Redesigning a Minibinder for a Sugar ABC Transporter Permease

The target is a sugar ABC transporter permease from Cyanophyceae, possibly a single domain of it: MASESTIRLTIALSSPDSDEQRLEQTTRSLLREIKDLDEVEQASLIAVGEIPEGAKAFGGYLLGVMSVLVKIVNFPAFMNFLSEHLIGKPVELEVEANGKKLKVKASSQQDLMVAIRAAEKFIALV

The starting binder has 69 residues: SEEDEEKMAFLQILLAFLQILLLVIAIMKAQARRQGGEDGERKIRELEGLERRVREAMRKVRRMMRALQ

The predicted pose of the binder on its target:
């Protein structure tokens, strides 16, 4: 059962120099690499009907944002890939498992602290 | 047993979440190093403290998973 459970990870890249074309090219290049991974069940850009506050769109999709679905058994290998490609980049991450969402922004130490405390509480309940 | 299988599934999800937190910490540390100065060094020390907490949590989860195998 656990090996068939999935985690959805939302990856949002940003561009400090606001070059939207370069960000779109970088995002699509990363998406192609992610789609080629055996560990990944699905990966796609996110189509928009309305642009969320503070977001931009490019060609009908959220700029710099992709959604990736990974079986939990493959998650460690996928995280190794991400570590090689995302460290040093301005990224935001959101994770969803079992219908629960957790948003962890690389720019928010408060969100990180809240997430750590929640994990520690769940461990104590086991 | 069914309880052990449910516990293992929960621990696997929790471990995956902790791995994401480690990646976020690594990204934030790289940003703090580029910022530099006293503020950057302070942020790095704070992040290293959080990193130690996450790694300790991961050790606990891995120990629990081994006990179920």
């Amino acid at each position: 059962m656990a090996s068939e459970s999935t985690i959805r990870l939302t990856i949002a890249l940003s561009s400090p120099d606001s070059d939207e074309q370069r960000l779109e090219q970088t995002t699509r290049s990363l998406l192609r690499e992610i789609k080629d991974l055996d560990e990944v069940e699905q990966a796609s850009l996110i189509a928009v009907g309305e642009i969320p506050e503070g977001a931009k769109a490019f060609g009908g999709y959220l700029l710099g944002v992709m959604s990736v679905l990974v079986k939990i058994v493959n998650f460690p290998a996928f995280m190794n890939f991400l570590s090689e490609h995302l460290i040093g980049k301005p990224v935001e991450l959101e994770v969803e498992a079992n219908g629960k969402k957790l948003k962890v922004k690389a720019s928010s130490q408060q969100d990180l602290m809240v997430a750590i405390r929640a994990a520690e509480k769940f461990i104590a309940l086991v | 047993s069914e309880e052990d299988e449910e516990k293992m599934a929960f621990l696997q999800i929790l471990l995956a979440f902790l791995q994401i937190l480690l990646l976020v910490i690594a990204i934030m540390k790289a940003q703090a190093r580029r910022q530099g100065g006293e503020d950057g060094e302070r942020k790095i020390r704070e992040l290293e403290g959080l990193e130690r907490r996450v790694r300790e949590a991961m050790r606990k989860v891995r120990r629990m998973m081994r006990a179920l195998q």

The site is a largely hydrophobic surface built from helices and strands. The binder's first helix lies against target residues that include Phe75, Leu93, Val104 and Leu112, while its second follows target Ile116, Glu120 and Ile123. All structures and binding effects described here are calculated, not measured. Each mutant is made from the working design, the best binder so far, and compared with it.

Mutant 1. Ile20Val shortens a first-helix residue that touches target Phe75, Met79, Leu93 and Val95. Predicted affinity rises, and the change is kept. Valine retains all of these neighbors but Val95 in this model, suggesting that the hydrophobic cluster fits more comfortably around a smaller side chain.

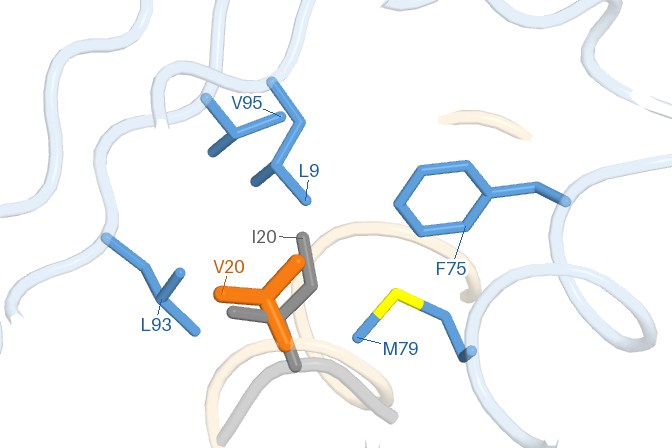
Ile20Val among target Phe75, Met79, Leu93 and Val95, with the old side chain gray, the new one orange and target residues blue. In every panel, a dashed line is a polar contact in that particular model; some don't hold up in repeat predictions, and the text doesn't count them.

Mutant 2. Ile13Ala trims a side chain two turns earlier, against target Ala97 and Asn98. Computed binding goes up, so Ala13 joins the working design. It touches only Ala97, but the backbone of binder Ala9 now hydrogen-bonds to Asn98, and binder Phe10 and Phe17 reach target Lys100. Although some other contacts lapse, removing bulk probably lets the helix settle against this region.

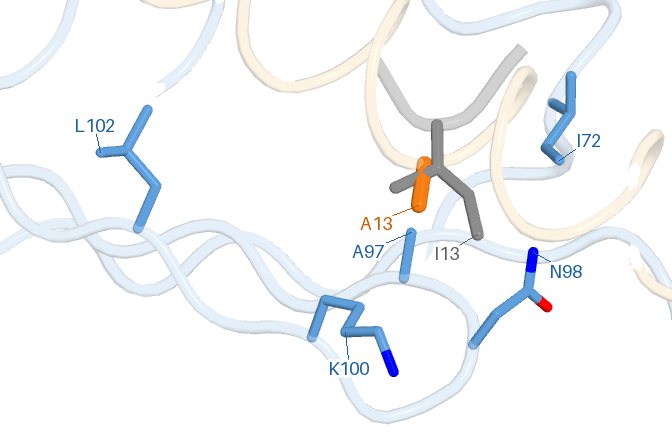
Ile13Ala beside target Ala97, Asn98 and Lys100.

Mutant 3. Ala16Trp enlarges a residue facing target Ile7 and Phe75, and Leu21Phe one facing target Leu102, Leu112, Ala115 and Ile116. The calculation strongly disfavors the pair, which is discarded. Phe21 keeps the same neighbors, Trp16 trades Phe75 for target Ile72 and Ala97, and the hydrogen bond to target Asn98 disappears. Either ring, or both, may displace the helix.

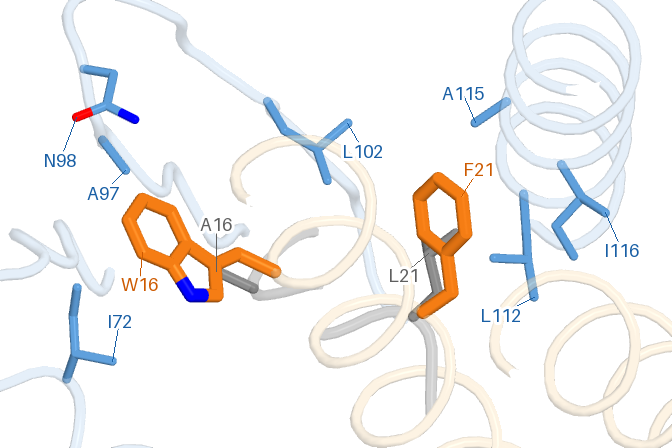
Ala16Trp and Leu21Phe with target Ile72, Ala97, Leu102 and Leu112.

Mutant 4. Leu11Tyr replaces a leucine resting on target Val126. Predicted affinity is essentially unchanged, and leucine stays. Tyrosine only grazes Val126, so this contact seems to contribute little.

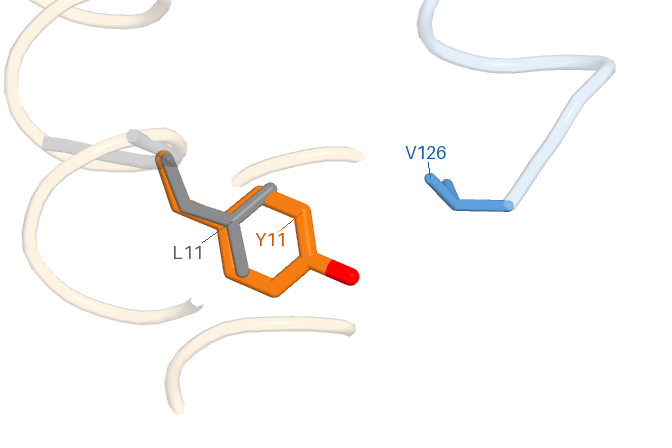
Leu11Tyr next to target Val126.

Mutant 5. Phe10Ser removes a ring lying against target Lys100, Phe122 and Val126, while Leu47Met alters a second-helix residue that scarcely reaches target Leu112. Together they are expected to enhance affinity, and both are carried forward. Ser10 makes little contact, whereas Met47 fits against target Gln109 and Leu112. Methionine's flexible reach may help, as may reduced bulk at position 10, but the effects cannot be separated.

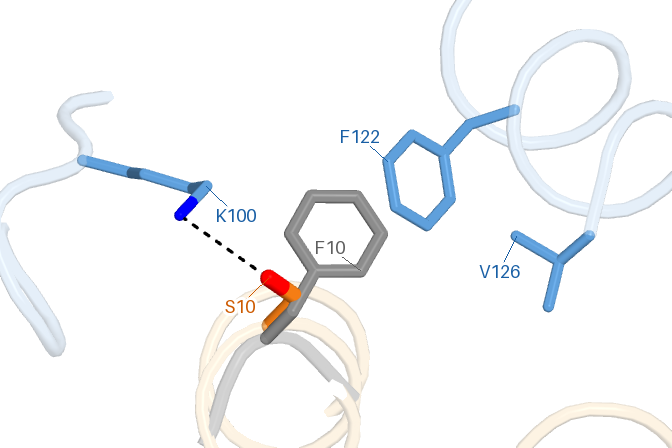
Phe10Ser with target Lys100, Phe122 and Val126.

Mutant 6. Phe17Glu puts a charge in place of a ring that touches the target's strands at Val95, Lys100, Lys101 and Leu102. Computed binding holds about level, and Phe17 remains. Glutamate still meets Val95 and Leu102, while binder Val20 and Ile27 regain target Met79 and Ile87, respectively. An aromatic ring appears dispensable here.

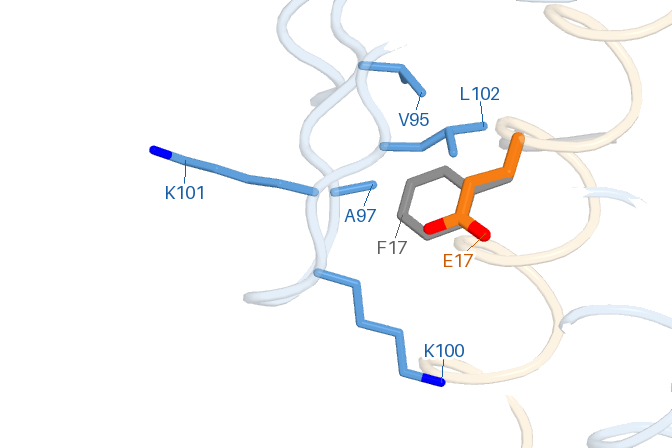
Phe17Glu with target Val95, Lys100, Lys101 and Leu102.

Mutant 7. Ile25Leu moves the branch point of a side chain touching target Leu112. Predicted affinity falls, so isoleucine is retained. Leucine also reaches Leu112, but binder Met47 loses that residue and binder Met64 loses target Ile123. The new shape may disturb how the second helix sits.

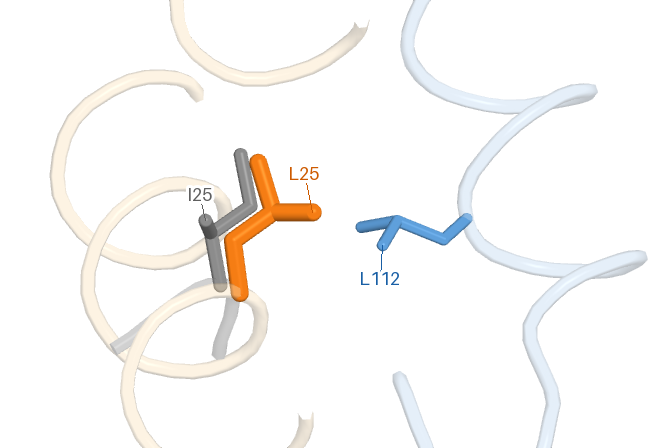
Ile25Leu beside target Leu112.

Mutant 8. Val24Phe introduces a ring where valine meets target Val104 and Ala106. Computed binding goes down sharply, and the mutant is set aside. Phenylalanine adds target Leu93 and Lys105, while binder Phe17 shifts away from target Val95, Lys100 and Lys101. The ring probably makes room for itself at the expense of the fit elsewhere.

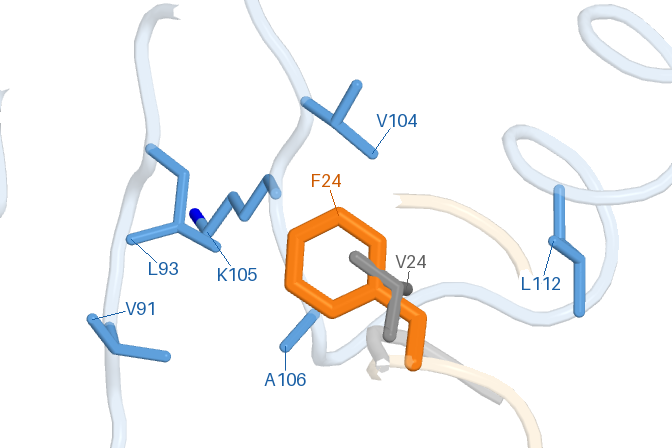
Val24Phe among target Leu93, Val104, Lys105 and Ala106.

Mutant 9. Leu14Phe enlarges a residue set against Ala119, Phe122 and Ile123 on a target helix. The change is disfavored by the calculation and dropped. Those neighbors remain, but the hydrogen bond to target Asn98 is lost, as is the contact of binder Met64 with Ile123. The rigid ring may nudge the binder outward.

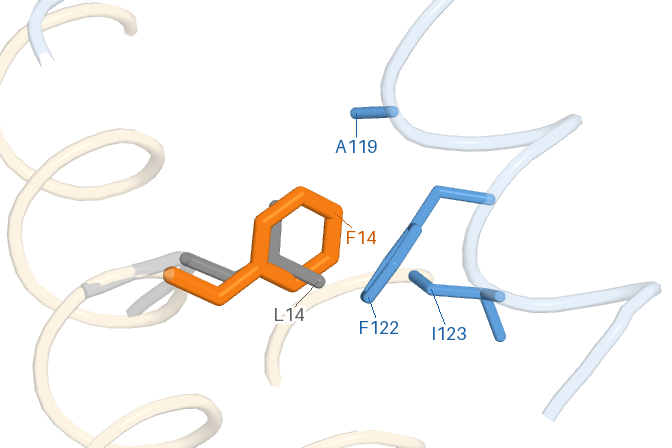
Leu14Phe with target Ala119, Phe122 and Ile123.

Mutant 10. Phe17Trp expands the ring beside target Val95, Lys100, Lys101 and Leu102, and Ile25Met replaces a residue touching target Leu112. This combination is expected to reduce affinity and is not adopted. Trp17 exchanges the lysines for target Ala115, Ala118 and Ala119, while Met25 keeps Leu112. Either the larger ring or the loss of isoleucine's shape could be responsible.

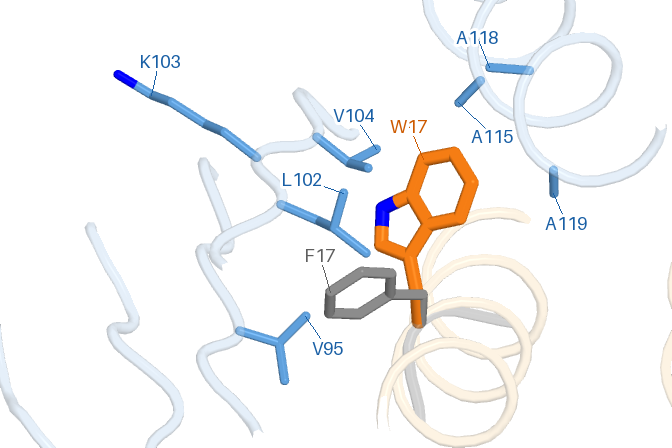
Phe17Trp with target Val95, Leu102, Ala115, Ala118 and Ala119.

Mutant 11. Arg53Pro replaces a second-helix arginine that lies on target Ile116 and forms a salt bridge with target Glu120. Predicted affinity falls, and arginine stays. Proline makes neither interaction and only brushes Glu120. Lacking a backbone amide hydrogen, it may also distort the helix, so the cost need not come from charge alone.

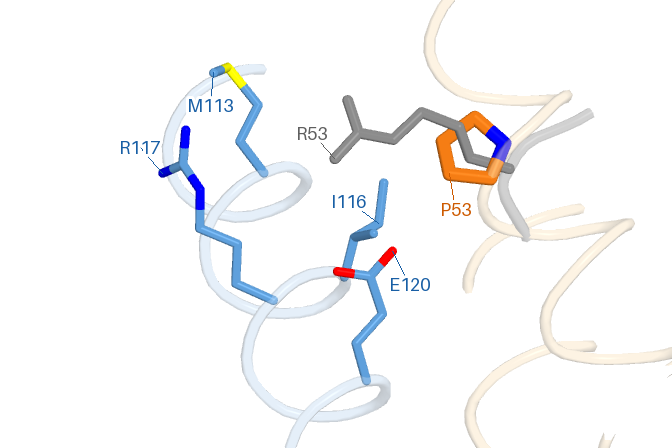
Arg53Pro near target Ile116 and Glu120.

Mutant 12. Val24Ile adds a carbon against target Val104 and Ala106, and Ile27Ala cuts back a side chain touching target Leu86 and Ala106. The fall in computed binding is large, and neither is kept. Ile24 gains target Lys105, while Ala27 loses both partners and binder Phe17 shifts again. Crowding at position 24 and a gap at 27 are both plausible causes.

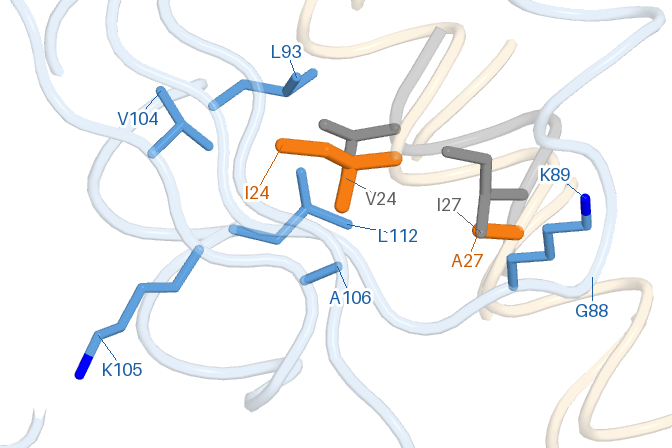
Val24Ile and Ile27Ala with target Gly88, Val104, Lys105 and Ala106.

Mutant 13. Ala9Gln lengthens the residue that touches target Asn98 and hydrogen-bonds to it through the backbone. The calculation shows no clear preference, leaving alanine in place. Both interactions persist, as is reasonable for a bond that does not use the binder's side chain.

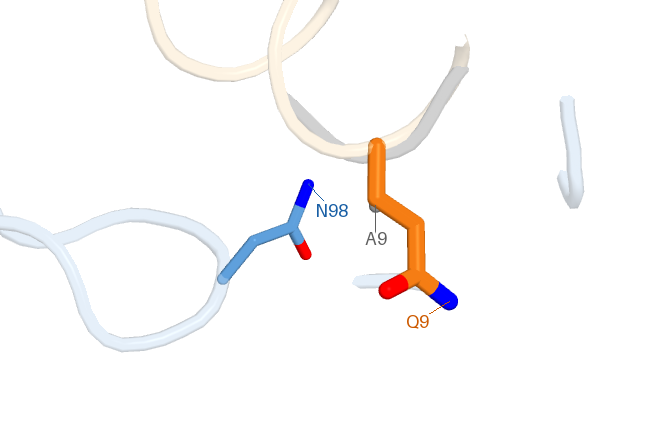
Ala9Gln beside target Asn98.

Mutant 14. Ala16Glu places a carboxylate where a methyl group meets target Ile7 and Phe75. Predicted affinity falls steeply, and the change is rejected. Glutamate keeps Ile7 but loses Phe75, as tryptophan did. The space is probably too tight for either, and burying a charge among hydrophobic residues would add a further cost.

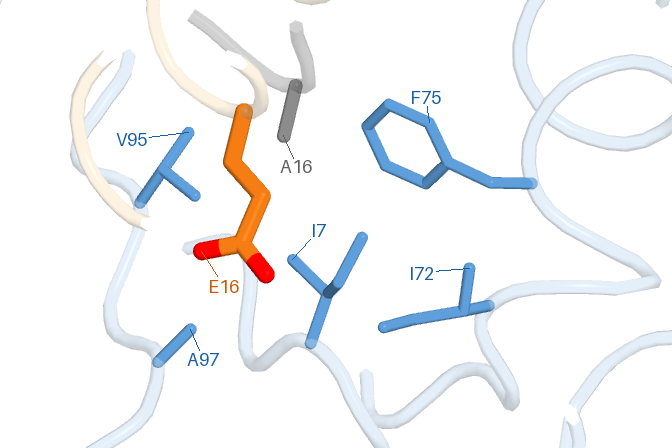
Ala16Glu among target Ile7, Ile72 and Phe75.

Mutant 15. Met28Phe substitutes a ring for a flexible chain touching target Ala106 and Gln109. Computed binding goes down, so methionine remains. Phenylalanine keeps both partners and adds target Ser107, Ser108 and Leu112. The contacts alone do not explain the decline.

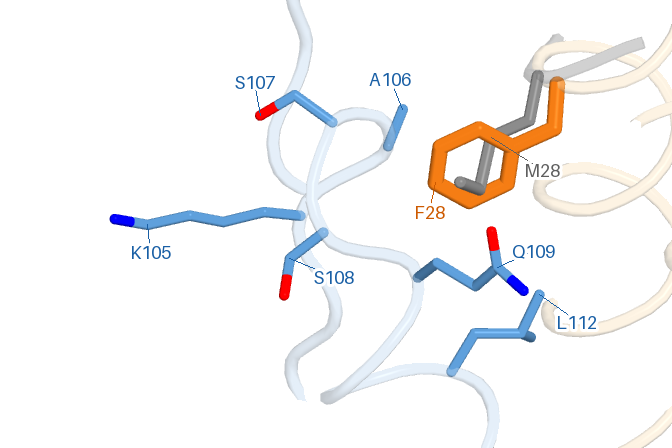
Met28Phe with target Ala106, Ser107, Ser108, Gln109 and Leu112.

Mutant 16. Phe17Ile brings a beta-branched side chain, one that forks next to the backbone, to the position touching target Val95, Lys100, Lys101 and Leu102. It is expected to reduce affinity and is not kept. Of those partners, only Leu102 remains. Since glutamate kept Val95 and was tolerated, reach may matter more here than hydrophobicity.

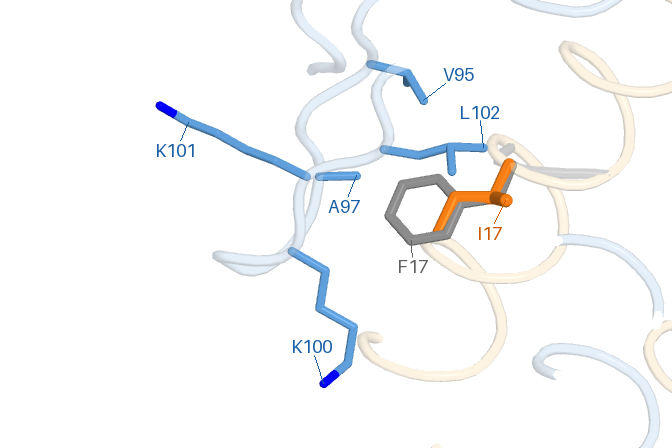
Phe17Ile near target Val95, Lys100 and Leu102.

Mutant 17. Phe17Val puts a still smaller residue in place of the same strand-facing ring. The calculation disfavors it, and the working design stands. Valine likewise touches only target Leu102, supporting the inference that short, beta-branched shapes fit this position poorly.

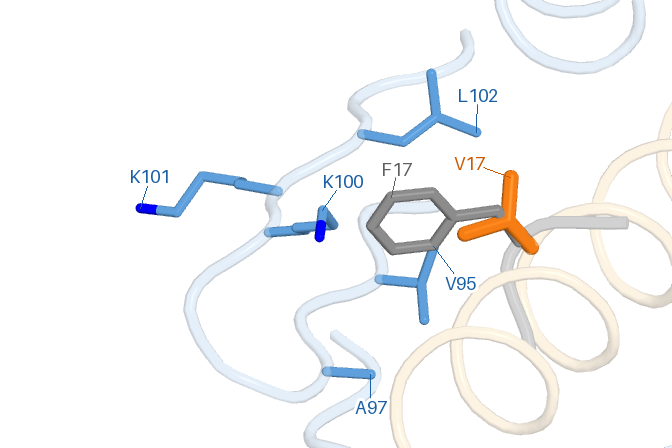
Phe17Val near target Val95, Lys100 and Leu102.

Mutant 18. Ala9Ser adds a hydroxyl to the residue bonded to target Asn98, and Ala57Gly removes a second-helix methyl group that hardly meets target Ile123. Predicted affinity stays about the same, and neither is adopted. Ser9 forms an additional hydrogen bond to Asn98, binder Arg34 bonds to the backbone of target Gly88, and Gly57 remains marginal. The new bonds may be worth little, or glycine's flexibility may offset them.

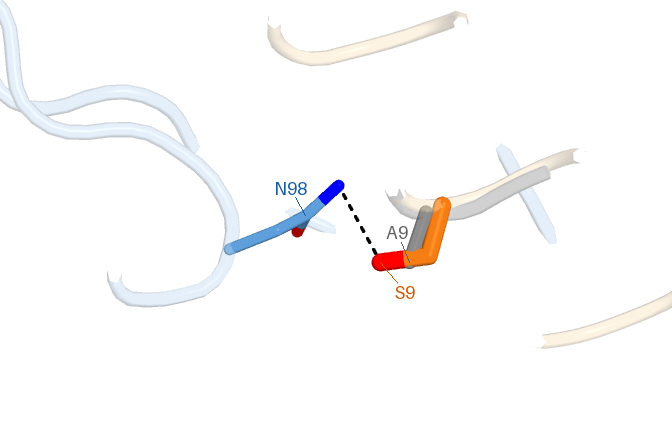
Ala9Ser beside target Asn98.

Mutant 19. Val54Leu lengthens a second-helix side chain resting on target Ile116. Computed binding goes down, and valine is retained. Leucine touches the same residue, so the contacts offer no explanation, though its extra bulk may fit less well.

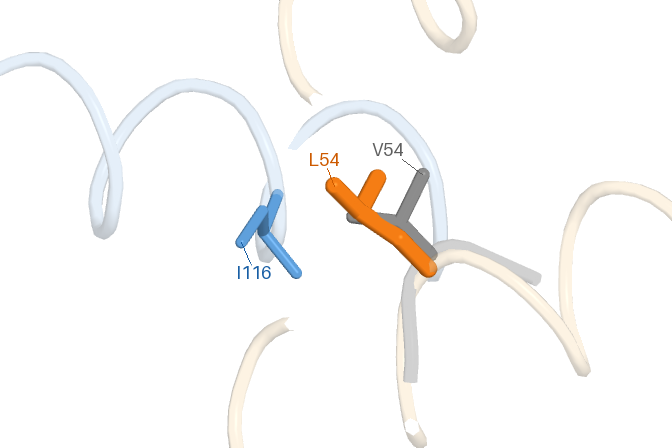
Val54Leu against target Ile116.

The best design overall is mutant 5, which carries Phe10Ser, Ile13Ala, Ile20Val and Leu47Met: SEEDEEKMASLQALLAFLQVLLLVIAIMKAQARRQGGEDGERKIREMEGLERRVREAMRKVRRMMRALQ

Its predicted affinity is far above that of the starting binder, and its interface is modelled with confidence.

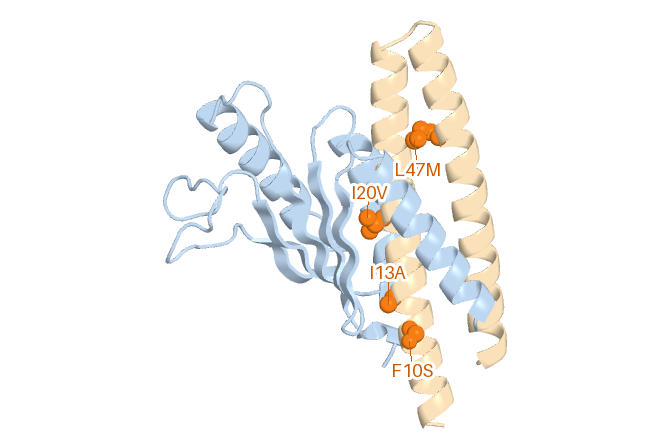
The final complex, with the target pale blue, the binder pale orange and side chains that differ from the start as orange spheres.

Against this target, the predictions favor a closely fitted hydrophobic face of modest side chains. On the binder's first helix, Leu14, Leu21, Leu23, Ile25, Ile27 and Met28 supply the packing, with alanine at positions 13 and 16 and valine at 20 and 24. Position 17 accepts phenylalanine or glutamate, both of which reach target Val95 and Leu102. Position 9 bonds to target Asn98 through its backbone and, like position 11, tolerates substitution. On the second helix, binder Leu50 and Val54 cover target Ile116, binder Arg53 pairs with target Glu120, and binder Met47, favored together with Ser10, meets target Gln109 and Leu112.

The predictions argue against aromatic rings at binder positions 14, 24 and 28, a large or charged residue at 16, beta-branching at 17, leucine at 25 or 54, and proline at 53. They favor side chains that fit the available space, even when larger ones would touch more of the target.